The starting design is a 123-residue nanobody, modelled against a DUF2969 domain-containing protein from Vagococcus. It sits with its CDR2 loop along one of the target's strands and against a neighbouring helix, while CDR3 reaches in alongside. Every structure and outcome here is a computational prediction, and none comes from an assay.

Target sequence: MKKNKSVEVELNEVTVQRNGEMVTIYQLTSGKTVIGEITELSENKFQVSSGTSFNLFTKSIDSGCEELLRYWNLTN

Starting nanobody: QVQLVESGGGLVQAGGSLRLSCAASGRTSSIDVMAWFRQAPGKEREFVAAVSKLNITSYADSVKGRFTISRDNAKNTVFLQMNSLKPEDTAVYYCAAGNELGPPRLARNYDYWGQGTQVTVSS

Co-folded model of the target and the binder:
Amino acid sequence: MKKNKSVEVELNEVTVQRNGEMVTIYQLTSGKTVIGEITELSENKFQVSSGTSFNLFTKSIDSGCEELLRYWNLTN
Amino acid sequence: QVQLVESGGGLVQAGGSLRLSCAASGRTSSIDVMAWFRQAPGKEREFVAAVSKLNITSYADSVKGRFTISRDNAKNTVFLQMNSLKPEDTAVYYCAAGNELGPPRLARNYDYWGQGTQVTVSS
């Protein structure tokens, strides 16, 4: 059964400047809670993180989102 | 091998609402993300909203809080509920679909496009 109340999951794009370079960060959120972040390192390389203990690389934003959702569902 | 058909466009007064629909047909198993883009006269096409097969959504800042994208996975149909419409929202709205491997905001990541539907918001 699906939950009685849907919790919207949203991907928010933020571009920041770090040491003279523009870095694109994607935050995956559920309401006010940040599930994790996906940092664009290059065209096909994304660093996926949640807190200090979950960190891996994926080749796409979609794969990054899937990994974050799997991790979050197992720990929350 | 995917066809996208938009509907729901029209004329509306500022402050009003419209609901756009886009139905995908054909080899829809290749679709990972569906999106709406829009293009006003004399401007470049711009991203409006996207929704993935996992129901993860993204919105342009200019429409957050006013527009809601949703998806009926069983029917391969995406919707755009547009509330609190402004004259600046006047544009041709295009449905797009892709096998997403990159950022959802980039038009080049979408392989299939609809014909567009006109939305006109009068002041």
């Amino acid at each position: 059964m699906k939950k009685n109340k849907s919790v919207e999951v949203e991907l928010n794009e933020v571009t920041v400047q770090r040491n003279g370079e523009m870095v694109t960060i994607y935050q995956l959120t559920s309401g006010k809670t940040v599930i994790g972040e996906i940092t664009e390192l290059s065209e096909n390389k994304f660093q996926v993180s949640s807190g200090t203990s979950f960190n891996l690389f994926t080749k796409s934003i979609d794969s990054g989102c899937e990994e974050l959702l799997r991790y979050w569902n197992l720990t929350n | 091998q995917v066809q996208l058909v938009e509907s729901g466009g029209g004329l509306v007064q500022a402050g009003g609402s419209l609901r756009l629909s886009c139905a995908a047909s054909g080899r829809t198993s290749s679709i990972d993300v569906m999106a709406w883009f829009r293009q006003a006269p004399g401007k470049e096409r711009e991203f409006v909203a996207a929704v993935s097969k996992l129901n993860i959504t993204s919105y342009a800042d200019s429409v957050k809080g006013r527009f809601t994208i949703s998806r009926d996975n069983a029917k391969n149909t995406v919707f755009l509920q547009m509330n609190s419409l402004k004259p600046e929202d006047t544009a041709v709205y295009y449905c797009a679909a892709g096998n997403e491997l990159g950022p959802p905001r980039l038009a080049r990541n979408y392989d299939y496009w609809g014909q567009g539907t006109q939305v006109t918001v009068s002041s």

Residues are numbered sequentially along each chain, not by an antibody scheme. In CDR2, Thr57 pairs its backbone with target Val9 and Leu11, and Ile56 settles into a hydrophobic patch between strands and helix. The surrounding surface is acidic. Binder Lys64 and Arg105 form salt bridges with target Glu10 and Glu13, respectively, while binder Asp32 and Glu100 lie near the like charge of target Asp62. Each variant is made from the best design so far, the incumbent, and compared with it.

The first variant is Leu54→Phe/Ser58→Thr. Leu54 rests against Glu66 on the target helix, and Ser58 hydrogen-bonds to the backbone of target Leu11. Computed binding goes down, and the starting design stays. The variant has no reliable placement on the target. Both new side chains are bulkier, so crowding at either site is plausible.

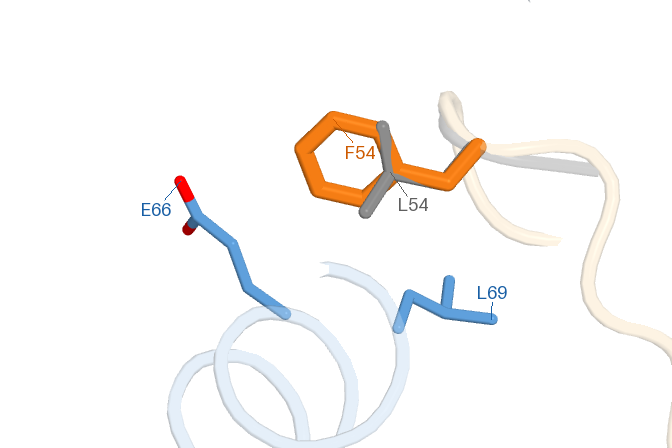
Leu54→Phe beside target Glu66 and Leu69, with the old side chain in gray, the new one in orange and target residues in blue. These views use one predicted model apiece and draw its polar contacts as dashes; the text follows the consensus of the predictions, so the two can differ.

Next comes Ile56→Tyr/Ser58→Tyr. Ile56 touches target Leu11, Leu28, Cys65 and Leu69, while Ser58 holds the Leu11 backbone. The pair underperforms in silico and is dropped. No dependable pose emerges, but two large rings may be hard to accommodate where the chains run so close together.

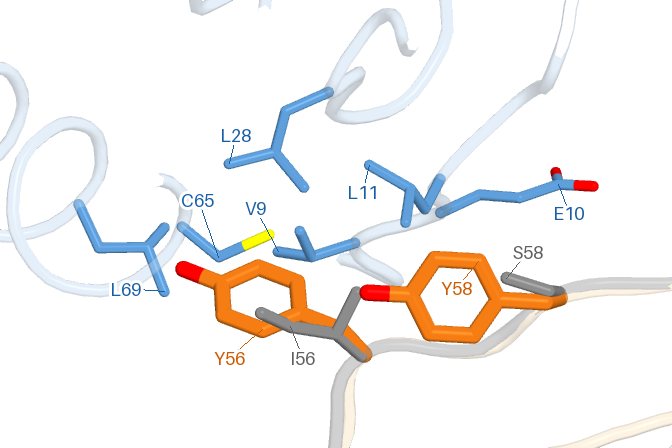
Ile56→Tyr/Ser58→Tyr, overlaid on the incumbent's pose, with target Val9, Leu11, Leu28, Cys65 and Leu69.

Thr57→Arg/Arg105→Lys alters both loops. Besides its backbone pairing, Thr57 makes a further hydrogen bond to the backbone of target Val9, and Arg105 lies against target Glu13 in a salt bridge. The modelled interface improves, making this the incumbent. Arg57 keeps the pairing and adds packing and a salt bridge with target Glu8, whereas Lys105 only grazes Glu13. Binder Pro103 also gains contact with target Tyr26, and binder Glu100 is no longer close to target Asp62. The new charge pair is a likely contributor, though the two replacements cannot be separated.

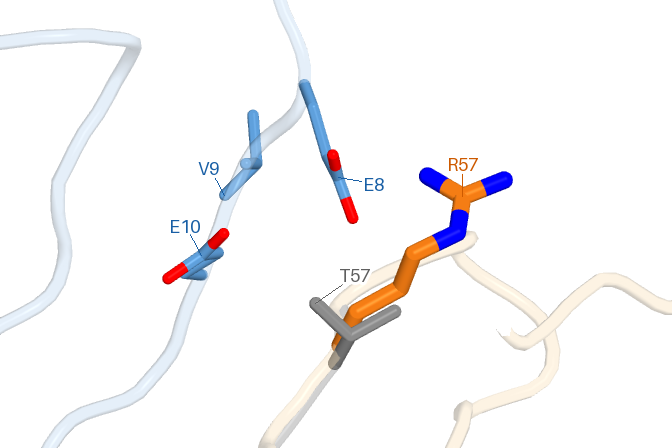
Thr57→Arg with target Glu8, Val9 and Glu10.

Pro103→Asn changes a single CDR3 residue, one that leans on target Tyr26 and Ile61. The result is a predicted gain, and Asn103 is carried forward. It gives up Ile61 but stays against Tyr26 and now hydrogen-bonds to it. An amide can engage a tyrosine hydroxyl as a proline ring cannot, which probably explains the gain, even with binder Glu100 back near target Asp62.

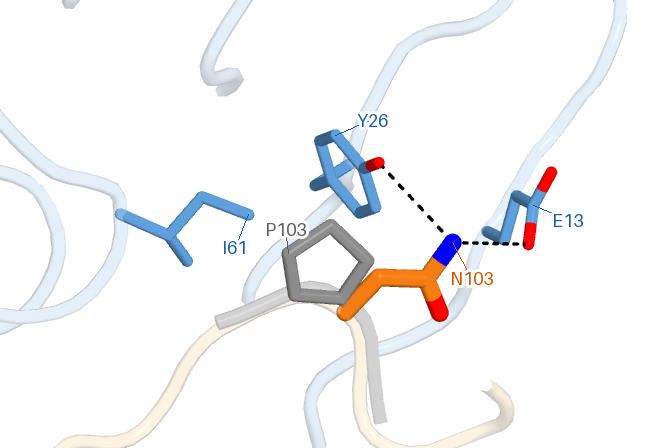
Pro103→Asn among target Glu13, Tyr26 and Ile61.

Leu54→Ile/Arg57→Ser/Ser58→Asp replaces residues that contact target Glu66, Glu8 and the Leu11 backbone, respectively. Computed binding goes down sharply, and the model cannot place the nanobody with confidence. Removing a positive charge and adding a negative one beside an acidic strand is a likely cause, although no single replacement can be blamed.

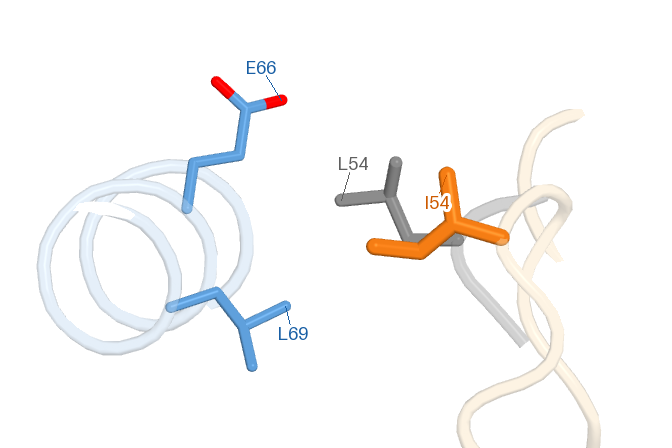
Leu54→Ile, overlaid on the incumbent's pose, near target Glu66 and Leu69.

In Asn55→Asp/Arg57→Trp/Ser58→Glu, the outgoing asparagine only brushes target Val9, while the arginine bridges to Glu8 and the serine bonds to Leu11. The combination is predicted to diminish binding greatly. There is no trustworthy pose to inspect, but the loop becomes much more negative, and repulsion from target Glu8, Glu10 and Glu13 would be expected.

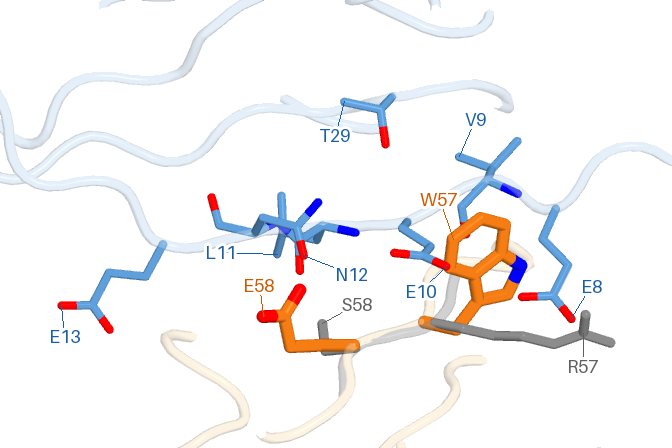
Arg57→Trp and Ser58→Glu, overlaid on the incumbent's pose, along target Glu8 through Glu13.

Arg57→Lys/Tyr59→Arg/Asn103→Ser involves the salt bridge to target Glu8, the tyrosine's packing against Glu10 and the hydrogen bond to Tyr26. Computed binding is essentially unchanged, so the incumbent stays. Lys57 preserves both the bridge and the backbone pairing, Arg59 forms a salt bridge with Glu10, and Ser103 hydrogen-bonds to target Glu13 while still touching Tyr26. Target Leu11 gains contact with binder Pro104 but loses it with Ile56, and binder Lys105 settles against Glu13. These trades appear to cancel, so an extra salt bridge need not make a better design.

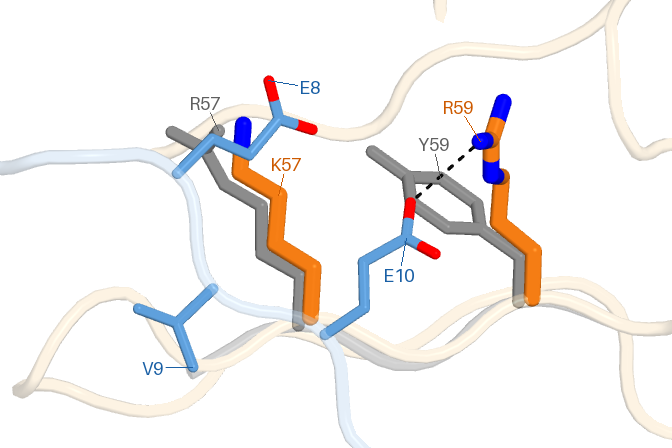
Arg57→Lys and Tyr59→Arg with target Glu8, Val9 and Glu10.

Asn55→Val/Ile56→Leu/Asn103→Trp changes the light contact with target Val9, the residue in the hydrophobic patch and the partner of target Tyr26. A large predicted loss follows, with no well-defined pose. Tryptophan may be too big for the asparagine's place, or leucine may fit the patch poorly, and this variant cannot tell the two apart.

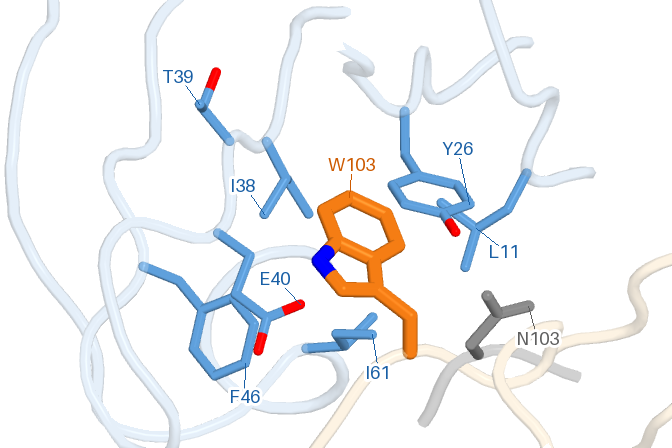
Asn103→Trp with target residues including Leu11, Tyr26, Phe46 and Ile61.

Arg57→Gln stands alone, replacing the residue that bridges to target Glu8 and pairs with Val9 and Leu11. The modelled interface deteriorates severely, leaving the nanobody's position uncertain. Glutamine is long and polar but neutral, so the lost charge pair probably matters in this incumbent. That is only a partial explanation, since the starting design finds its pose with an uncharged threonine here.

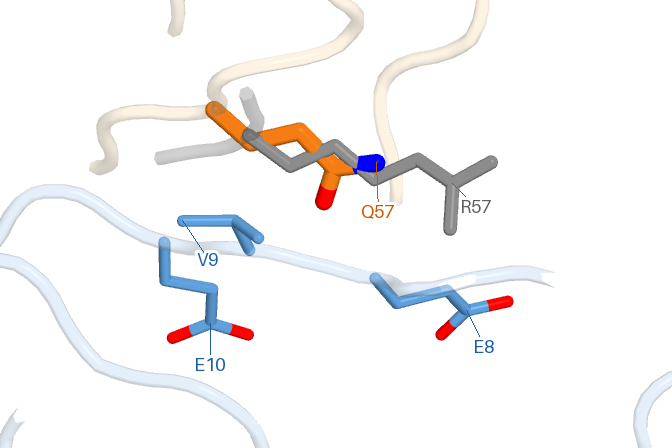
Arg57→Gln beside target Glu8, Val9 and Glu10.

The next variant is Ile56→Leu/Lys105→Thr. Ile56 fills the hydrophobic patch, and in the current incumbent Lys105 forms a salt bridge with target Glu13. This pair underperforms by a wide margin in silico and yields no reliable pose. Threonine cannot supply the charge, and leucine, though the same size as isoleucine, branches farther from the backbone and is less inclined to form a strand. Either could be responsible.

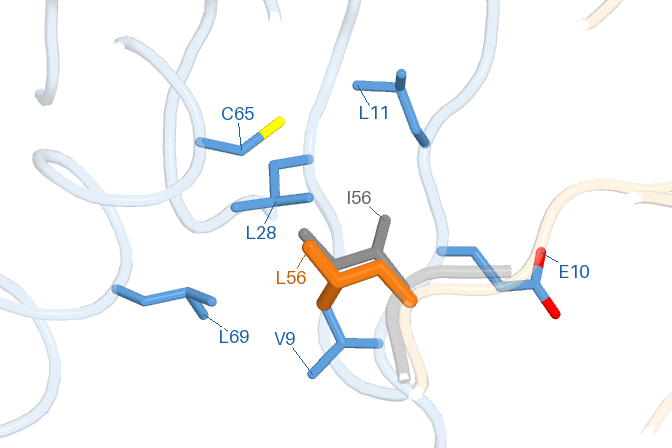
Ile56→Leu, overlaid on the incumbent's pose, with target Val9, Leu11, Leu28, Cys65 and Leu69.

Asn55→Pro/Ile56→Leu/Arg57→Asp rewrites the consecutive residues that skim target Val9, occupy the patch and bridge to Glu8. Computed binding goes down steeply. Without a credible pose the reasons are inferred: aspartate would face the like charge of Glu8, and proline constrains the backbone just before the paired segment. Leu56 has now appeared in three large predicted losses, though never by itself.

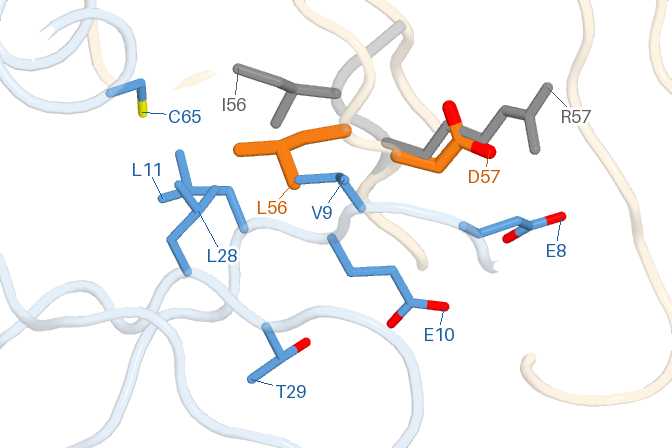
Ile56→Leu and Arg57→Asp, overlaid on the incumbent's pose, with target Glu8, Val9, Leu11, Leu28 and Cys65.

In Lys53→Arg/Asn55→Ser, the lysine has no consistent target contact and the asparagine just reaches target Val9. The variant performs about the same in silico and is not adopted. Arg53 likewise finds no lasting partner, and Ser55 brushes Val9 as before. Mild changes at the rim of the interface seem to matter little.

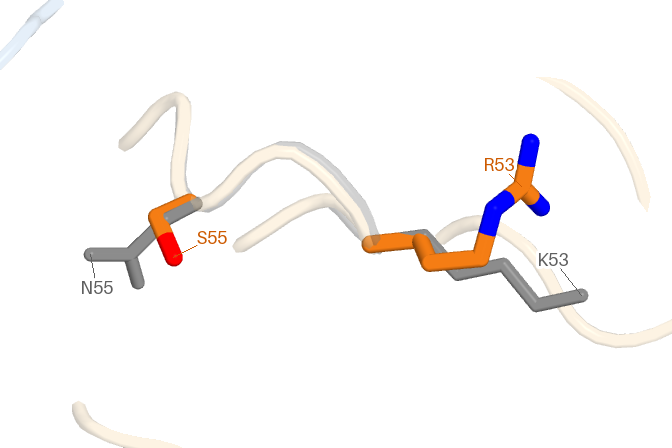
Lys53→Arg/Asn55→Ser, with no target residue near enough to be drawn.

Asp32→Gly/Leu54→Ile/Arg57→Tyr replaces the CDR1 acid near target Asp62, the leucine against Glu66 and the arginine bridging to Glu8. Together they are predicted to boost binding, and all three enter the incumbent. Gly32 makes no stable contact, Ile54 still rests on Glu66, and Tyr57 keeps the backbone pairing without the salt bridge. Binder Tyr59 loosens from target Glu10, and binder Glu100 loses a hydrogen bond to target Ser60.

The contacts alone do not explain this gain. Relief of repulsion at position 32 may offset the lost bridge, and tyrosine, like threonine, favors a strand conformation more than glutamine does. None of the three replacements can take the credit individually.

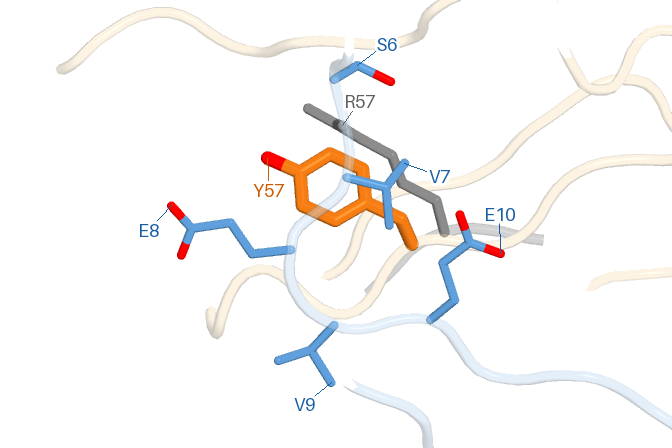
Arg57→Tyr alongside target Ser6 through Glu10.

Tyr59→Val/Leu101→Ile follows. Tyr59 now has only a glancing contact with target Glu10, while Leu101 in CDR3 packs against target Leu11 and Asp62 and makes backbone hydrogen bonds with Asp62. The modelled interface deteriorates greatly. Val59 has no steady partner, and Ile101 retains only the packing against Asp62. Branching next to the backbone may shift the loop enough to break those bonds, although the smaller residue at 59 could also contribute.

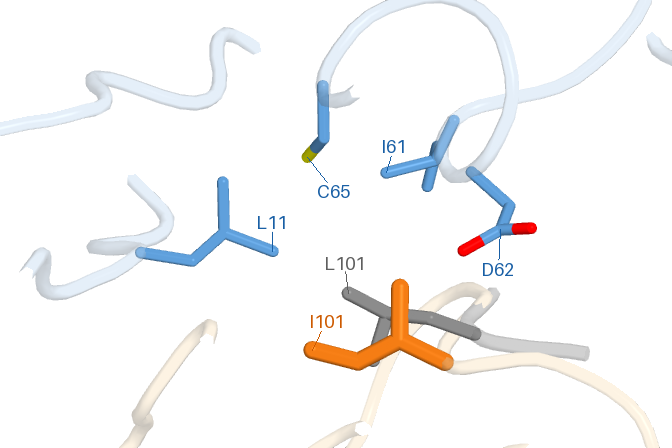
Leu101→Ile with target Leu11, Ile61, Asp62 and Cys65.

Tyr59→Gln/Glu100→Ser/Leu101→His changes the same two residues along with Glu100, which lies against target Asp62 despite their shared charge. The predicted loss is large, and no convincing pose remains. Any relief from removing the acid may be outweighed by putting a polar histidine where leucine meets target Leu11.

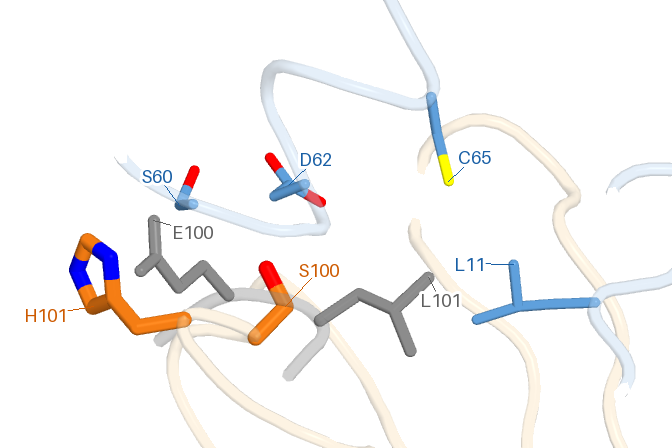
Glu100→Ser and Leu101→His, overlaid on the incumbent's pose, with target Leu11, Ser60, Asp62 and Cys65.

Ser58→Asn swaps the small hydroxyl that bonds to the backbone of target Leu11 for an amide. This is predicted to diminish binding strongly, and the incumbent stands. Asn58 keeps the Leu11 bond and even adds one to target Asn12, so the contacts do not account for the result. Perhaps the larger side chain strains the close fit between the chains.

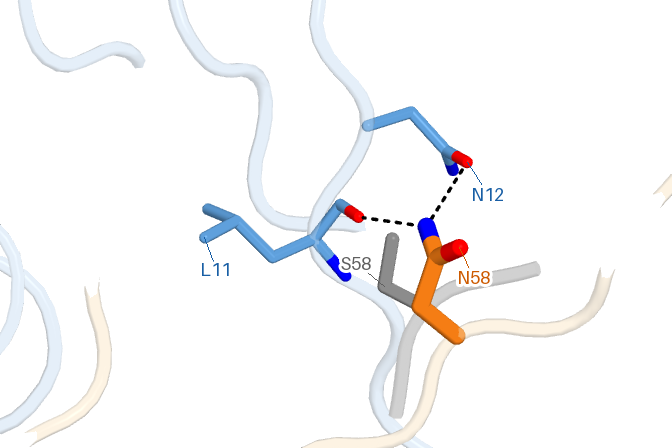
Ser58→Asn with target Leu11 and Asn12.

The best design overall is therefore the one produced by Asp32→Gly/Leu54→Ile/Arg57→Tyr. Relative to the start it carries Asp32→Gly/Leu54→Ile/Thr57→Tyr/Pro103→Asn/Arg105→Lys. It far outperforms the starting design in silico, though its interface is predicted with only moderate confidence.

Its sequence: QVQLVESGGGLVQAGGSLRLSCAASGRTSSIGVMAWFRQAPGKEREFVAAVSKINIYSYADSVKGRFTISRDNAKNTVFLQMNSLKPEDTAVYYCAAGNELGNPKLARNYDYWGQGTQVTVSS

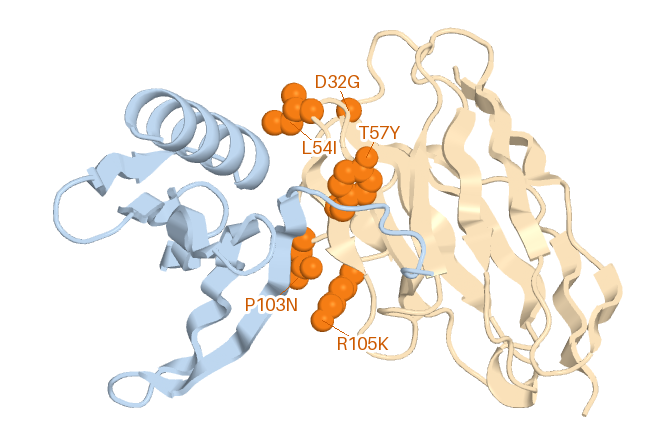
The whole final complex, with the target in pale blue, the binder in pale orange and side chains that differ from the start as orange spheres.

Against this target, the predictions favor a binder that pairs its backbone with the strand at Val9 and Leu11 and covers the adjacent hydrophobic patch. In CDR2, that means Ile56 in the patch, a small serine at 58 and an aliphatic residue at 54 against target Glu66. Position 57 supplies the pairing, with arginine or lysine reaching target Glu8, or with tyrosine in the company of Gly32 and Ile54. In CDR3, they favor Leu101 against target Leu11 and Asp62, a small hydrogen-bonding residue at 103 beside Tyr26, and a positive charge at 105 for Glu13. Framework Lys64 complements target Glu10.

The predictions argue against adding acids to CDR2, and the best design also drops the one at position 32. Asn58 and Gln57 each bring a large predicted loss alone. Every variant that changes Ile56, Ser58 or Leu101 underperforms, and although most carry other replacements too, even conservative swaps at those positions look best avoided.